Researcher: The target is the alpha-pore-forming tripartite toxin MakABE regulator from Pseudomonas, possibly one domain of it: MSSISALIVIDTDGALASGSAMDNAYLVDTKGYLGSWGEGTSTLNTVCQDGQVVIWSIAALNPNADVAITGFLGEMVSSGICRPSTNGPQGDQLWSGLVQSRQQFACFAYTVTLSVAGKSMSLNSSLKIA

The starting nanobody, numbered sequentially along its chain, is: QVQLQESGGGLVQAGGSLRLTCALSERTANAVITGWFRQPPGKEREFVASLLRVGGRTHYTDSVKGRFTISRDNAENTLYLQMNSLKTEDTAVYYCAADGIRSGRRGNEPDYWGQGTQVTVSS

The two are predicted to dock like this:
Amino acid sequence: MSSISALIVIDTDGALASGSAMDNAYLVDTKGYLGSWGEGTSTLNTVCQDGQVVIWSIAALNPNADVAITGFLGEMVSSGICRPSTNGPQGDQLWSGLVQSRQQFACFAYTVTLSVAGKSMSLNSSLKIA
Amino acid sequence: QVQLQESGGGLVQAGGSLRLTCALSERTANAVITGWFRQPPGKEREFVASLLRVGGRTHYTDSVKGRFTISRDNAENTLYLQMNSLKTEDTAVYYCAADGIRSGRRGNEPDYWGQGTQVTVSS
Repeated sequence: MSSISALIVIDTDGALASGSAMDNAYLVDTKGYLGSWGEGTSTLNTVCQDGQVVIWSIAALNPNADVAITGFLGEMVSSGICRPSTNGPQGDQLWSGLVQSRQQFACFAYTVTLSVAGKSMSLNSSLKIA
Repeated sequence: QVQLQESGGGLVQAGGSLRLTCALSERTANAVITGWFRQPPGKEREFVASLLRVGGRTHYTDSVKGRFTISRDNAENTLYLQMNSLKTEDTAVYYCAADGIRSGRRGNEPDYWGQGTQVTVSS
């Protein structure tokens, strides 16, 4: 099974000015641009299959900005469908998780937690298991 | 194979203008973040400007704000850097860059780089 890559792109100046990542973040995965959080989340679902590894990363429009993914919460995690973790010191900007659908072919919500210049922020998305 | 190709560099007097052009490949045209970096003589490569392909948001390093404008023509897959009110401190090799889906690195390091175009600003 191939892996799926999901990239969160954030405008850190906008996020810090408003105090919210939501109007300043965009999701891109292996299939391309999925949309912005500011326009709603109904299309922000990464499509994957049971047994795939999903790899999350974050990039900032200002490459000198200090941004990081700090964790994952929500139904996807609590149900055991996918529990992303980081690789350790040399790869700690990547979070990966094995998809274990347990034969459930639905959308599973998650919250990704972020650090944006030391401030905590979060975004809601979902995996769609097909 | 060339994924990014810069052009438009040259010699210009201080106070003048130049427009740099970067031709994107089909691969780099899909990048969500594109931008420009520069390497002044004897210094490390430094960030200049970036552009989010969708929505058009931009960011500039402080020293070029108000003087440089990044833009993109999606139909021609071409990225531009309009440089106005040039200063001798702007002398550098300018690189086009594109950010792809990343693998295994800290921070915002572009995945693709061009070969560079020399800009020289004379007093």

Modeller: Every structure and outcome here is a computed prediction, not a measurement.

Researcher: What happens when the binder takes V to M at position 32, S to M at 50 and H to N at 59?

Modeller: That variant scores far below the start, with no reliable pose. Originally, V32 in CDR1 rests against target V9 and V28. In CDR2, S50 hydrogen-bonds to the target's L61 backbone, and H59 to its D13 and N62. Methionine may crowd either site, but the three effects can't be separated.

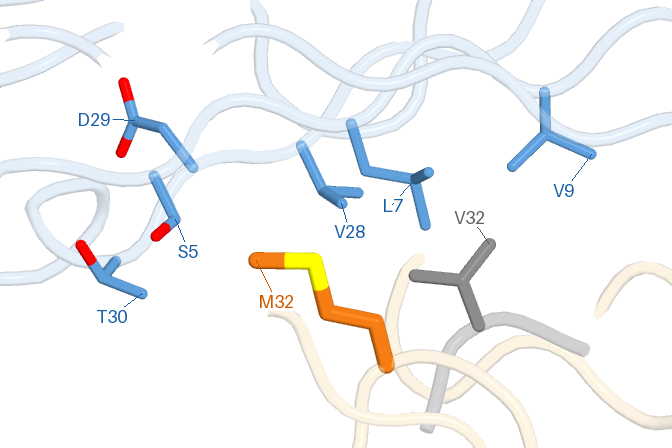
V to M at 32 near target V9 and V28, with the old side chain gray, the new one orange and target residues blue. Only one of the repeated predictions is pictured each time, with dashes for its possible hydrogen bonds; a bond that most other predictions lack is treated as absent in the text.

Researcher: And I to K at 33 with N to S at 108?

Modeller: Again far below the start, and the placement is uncertain. Lysine puts a charge where I33 meets the target's nonpolar V9 and L61. In CDR3, serine may be too short to keep N108's hydrogen bond to the target's A60 backbone.

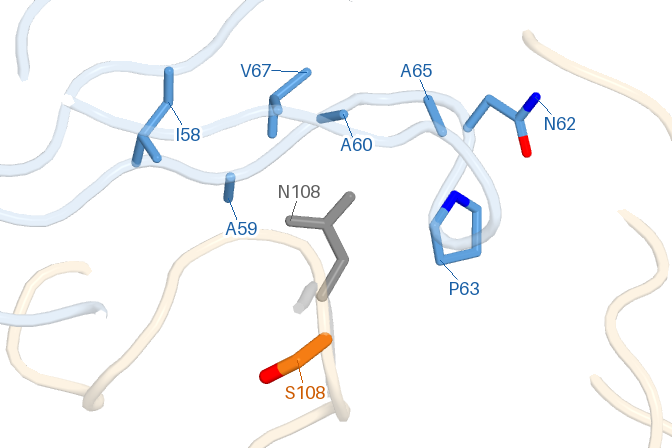
N to S at 108, overlaid on the starting pose near target A59, A60 and P63.

Researcher: How about S to V at 50 with G to Y at 100?

Modeller: The score falls far below the start's, without a dependable complex. Valine lacks the hydroxyl that bonds to target L61. G100 in CDR3 has no consistent target contact, but a bulky ring there could reshape the loop.

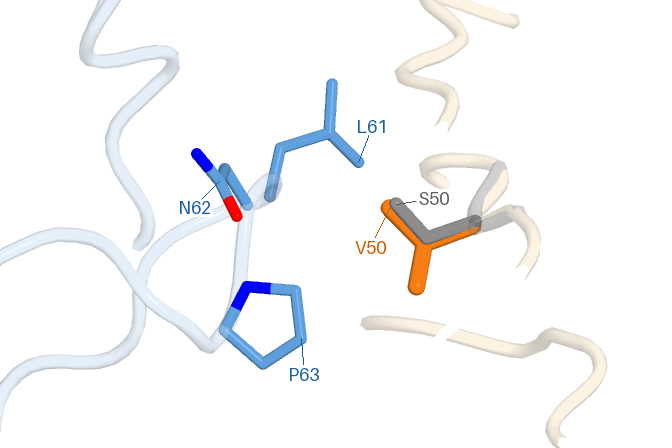
S to V at 50, overlaid on the starting pose near target L61, N62 and P63.

Researcher: What does I to Q at 101 do alone?

Modeller: It scores far below the start. I101 in CDR3 lies against target D29, while the glutamine variant has no trustworthy pose. That one contact doesn't explain so large a drop.

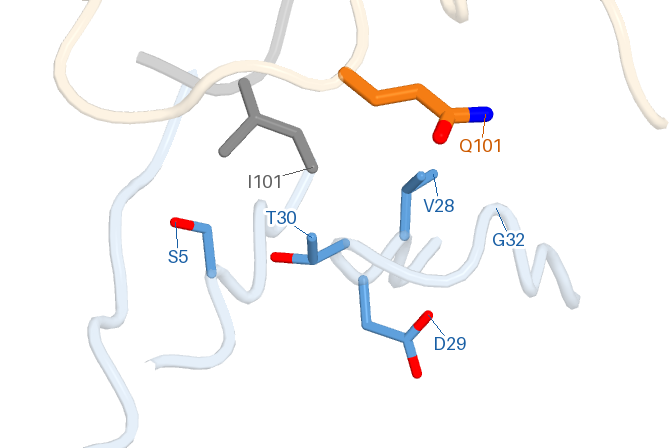
I to Q at 101 near target V28, D29 and T30.

Researcher: Take R to F at 57, I to N at 101 and N to V at 108.

Modeller: Together they land far below the start, with no settled placement. R57 in CDR2 forms a salt bridge with target D11 and hydrogen-bonds to N24, Y26 and the D23 backbone. Phenylalanine can do none of that, and valine lacks N108's amide, though no single substitution can be blamed.

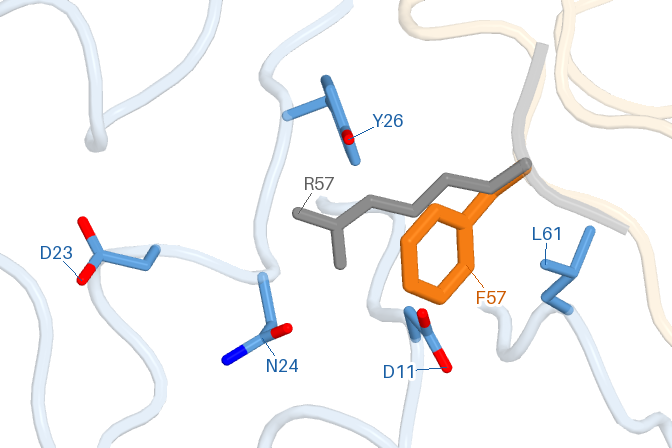
R to F at 57, overlaid on the starting pose near target D11, N24 and Y26.

Researcher: What about R to T at 53, H to R at 59 and G to S at 107?

Modeller: This variant also scores far below the start, its pose unresolved. R53 and G107 only graze target Y33 and Q93, respectively. Arginine might seem suited to target D13, but could be too long for the space H59 fills.

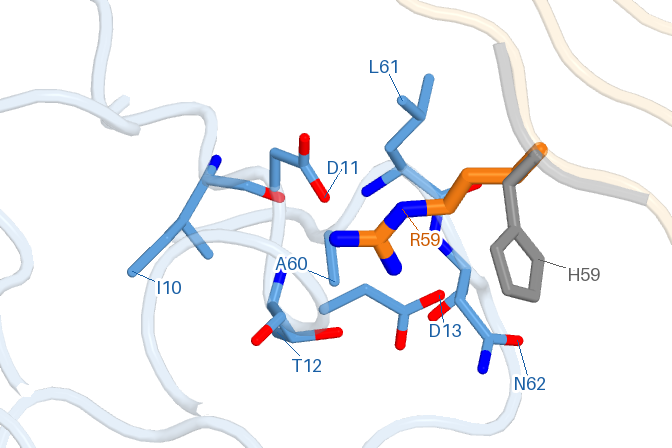
H to R at 59, overlaid on the starting pose near target D13, L61 and N62.

Researcher: And G to L at 104 with N to D at 108?

Modeller: The pair scores below the start, which remains the current lead. Position 104 in CDR3 trades a faint touch on target L94 for one on A59. D108 loses asparagine's contacts with target A59, A60 and P63, perhaps because a carboxylate cannot donate a hydrogen bond to a backbone carbonyl.

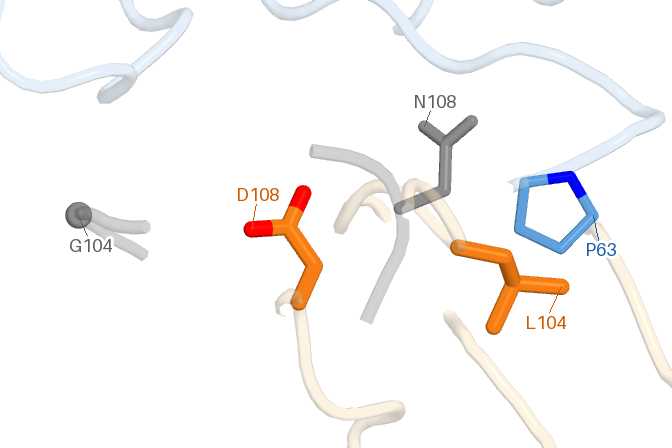
N to D at 108 and G to L at 104 near target P63, with the old binder overlaid on the new pose.

Researcher: What comes of G to P at 55?

Modeller: It scores above the start and becomes the current lead. Glycine makes no lasting contact, whereas proline sits against target Y26, plausibly giving that aromatic ring a nonpolar partner. Binder V32 and L52 gain contacts with target L7 and V9, although R57 loses its bond to the D23 backbone.

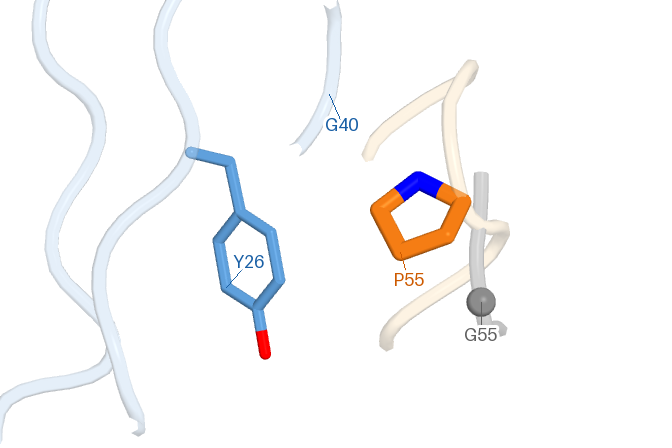
G to P at 55 near target Y26 and G40.

Researcher: Next, V to D at 54, D to R at 99 and I to N at 101?

Modeller: These score above the current lead, and all three carry forward. In CDR2, D54 lies against target Y33, where valine only brushed Y26, E39 and G40. In CDR3, R99 reaches target A59, while aspartate had no steady partner. N101 gives up most of isoleucine's packing around target S5, L7 and V28, yet binder R57 and N108 regain hydrogen bonds. Which substitution helps is unresolved.

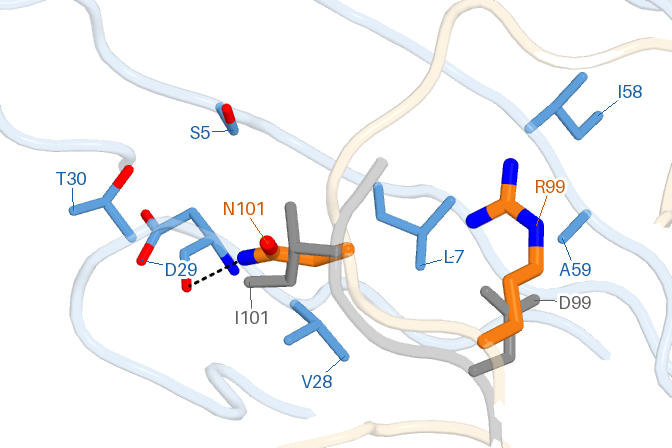
I to N at 101 and D to R at 99 near target L7, V28 and A59.

Researcher: How does N to M at 108 fare?

Modeller: It comes in below the current lead. Asparagine here hydrogen-bonds to the target backbone at A60, P63 and A65. Methionine keeps only the packing on P63, suggesting that this loop wants a polar partner.

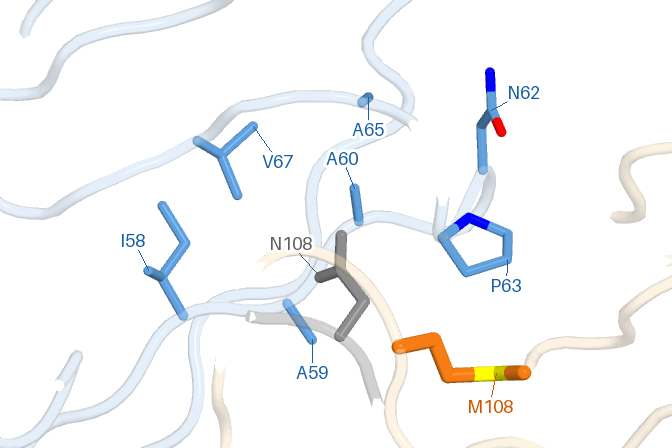
N to M at 108 near target A60, P63 and A65.

Researcher: And I to L at 33 with R to F at 99?

Modeller: That scores far below the current lead. The binder shifts, with position 33 leaving target V9 to skim A59 through L61, and position 99 moving from target A59 to P63. Binder D54 and R57 lose contacts too. Either the altered branching or the new ring could be responsible.

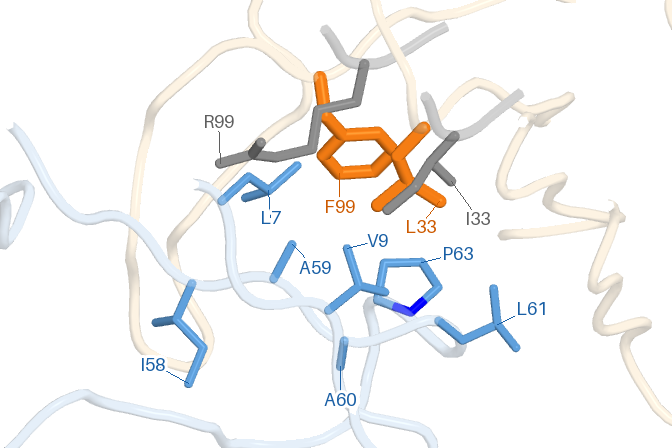
I to L at 33 and R to F at 99 near target V9, A59 and P63.

Researcher: What about N to I at 108?

Modeller: The result is far below the current lead. Like methionine, isoleucine touches target P63 but makes none of the backbone hydrogen bonds. The contacts don't show why it costs more.

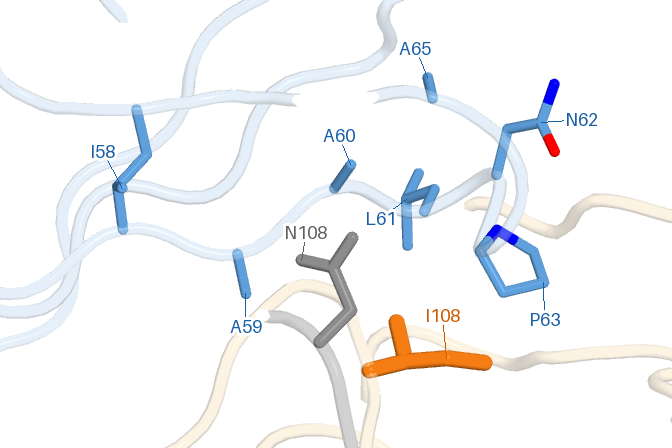
N to I at 108 near target A60, P63 and A65.

Researcher: And R to K at 106?

Modeller: It scores about level with the current lead, which stays. This CDR3 arginine only grazes target D92, and lysine keeps the charge and a similarly light touch on G91 and D92.

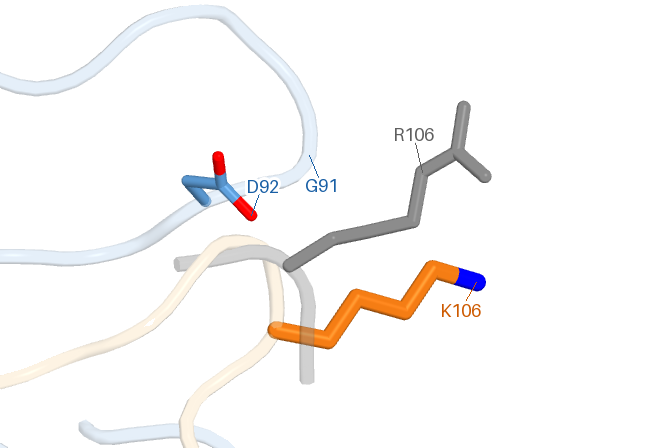
R to K at 106 near target G91 and D92.

Researcher: What of P to I at 55 with R to N at 102?

Modeller: This variant scores above the current lead and replaces it. Isoleucine keeps proline's contact with target Y26 and exchanges Y33 for L34, a reasonable nonpolar match. N102 in CDR3 brushes target S5, where arginine had no regular contact. Binder V32 and I33 pick up target V9 and L61, and R53 bonds to the G32 backbone. Neither substitution can take sole credit.

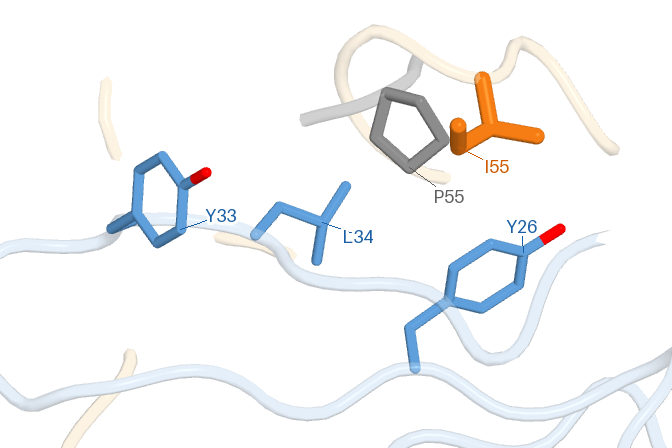
P to I at 55 near target Y26, Y33 and L34.

Researcher: And R to I at 57 with N to F at 108?

Modeller: The score drops far below the current lead's, and the binder changes position. I57 just rests on target Y26, without the D11 salt bridge or the hydrogen bonds. F108 scarcely meets target P63 and loses the backbone bonds. Stripping two polar anchors probably accounts for it.

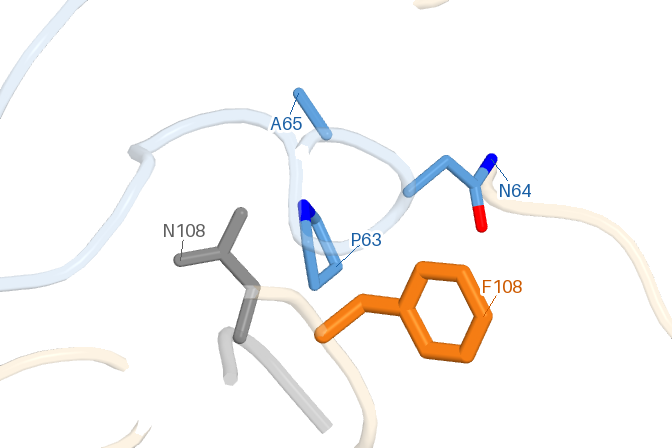
N to F at 108 near target P63, N64 and A65, with the old binder overlaid on the new pose.

Researcher: Which design is best overall?

Modeller: The one carrying D54, I55, R99, N101 and N102. It scores far above the start, with a confidently predicted interface: QVQLQESGGGLVQAGGSLRLTCALSERTANAVITGWFRQPPGKEREFVASLLRDIGRTHYTDSVKGRFTISRDNAENTLYLQMNSLKTEDTAVYYCAARGNNSGRRGNEPDYWGQGTQVTVSS

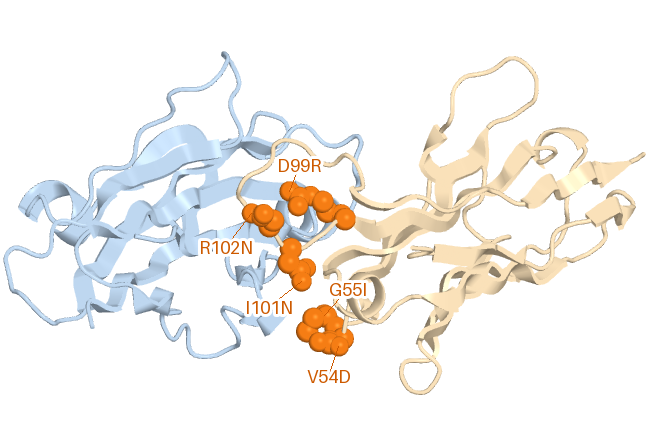
The final complex, target pale blue and binder pale orange, with side chains that differ from the start as orange spheres.

Researcher: What does this target want from a binder?

Modeller: The predictions favor polar anchors around a nonpolar patch. Binder R57 supplies a positive charge for target D11, H59 bonds to D13 and N62, and S50 and N108 satisfy the backbone from A60 to P63. Binder S103 adds hydrogen bonds around target S5, A6 and I55.

For packing, they favor binder V32 and I33 against target V9, V28 and L61, framework F37 and F47 against P63, and a nonpolar side chain at 55 against Y26. Position 106 accepts either arginine or lysine.

They disfavor hydrophobic replacements for the neutral amide at 108, and glutamine at 101 in the starting background, although asparagine there belongs to the best design. Changes at 32, 33, 50, 57 and 59 also look risky, but that evidence comes only from combined substitutions.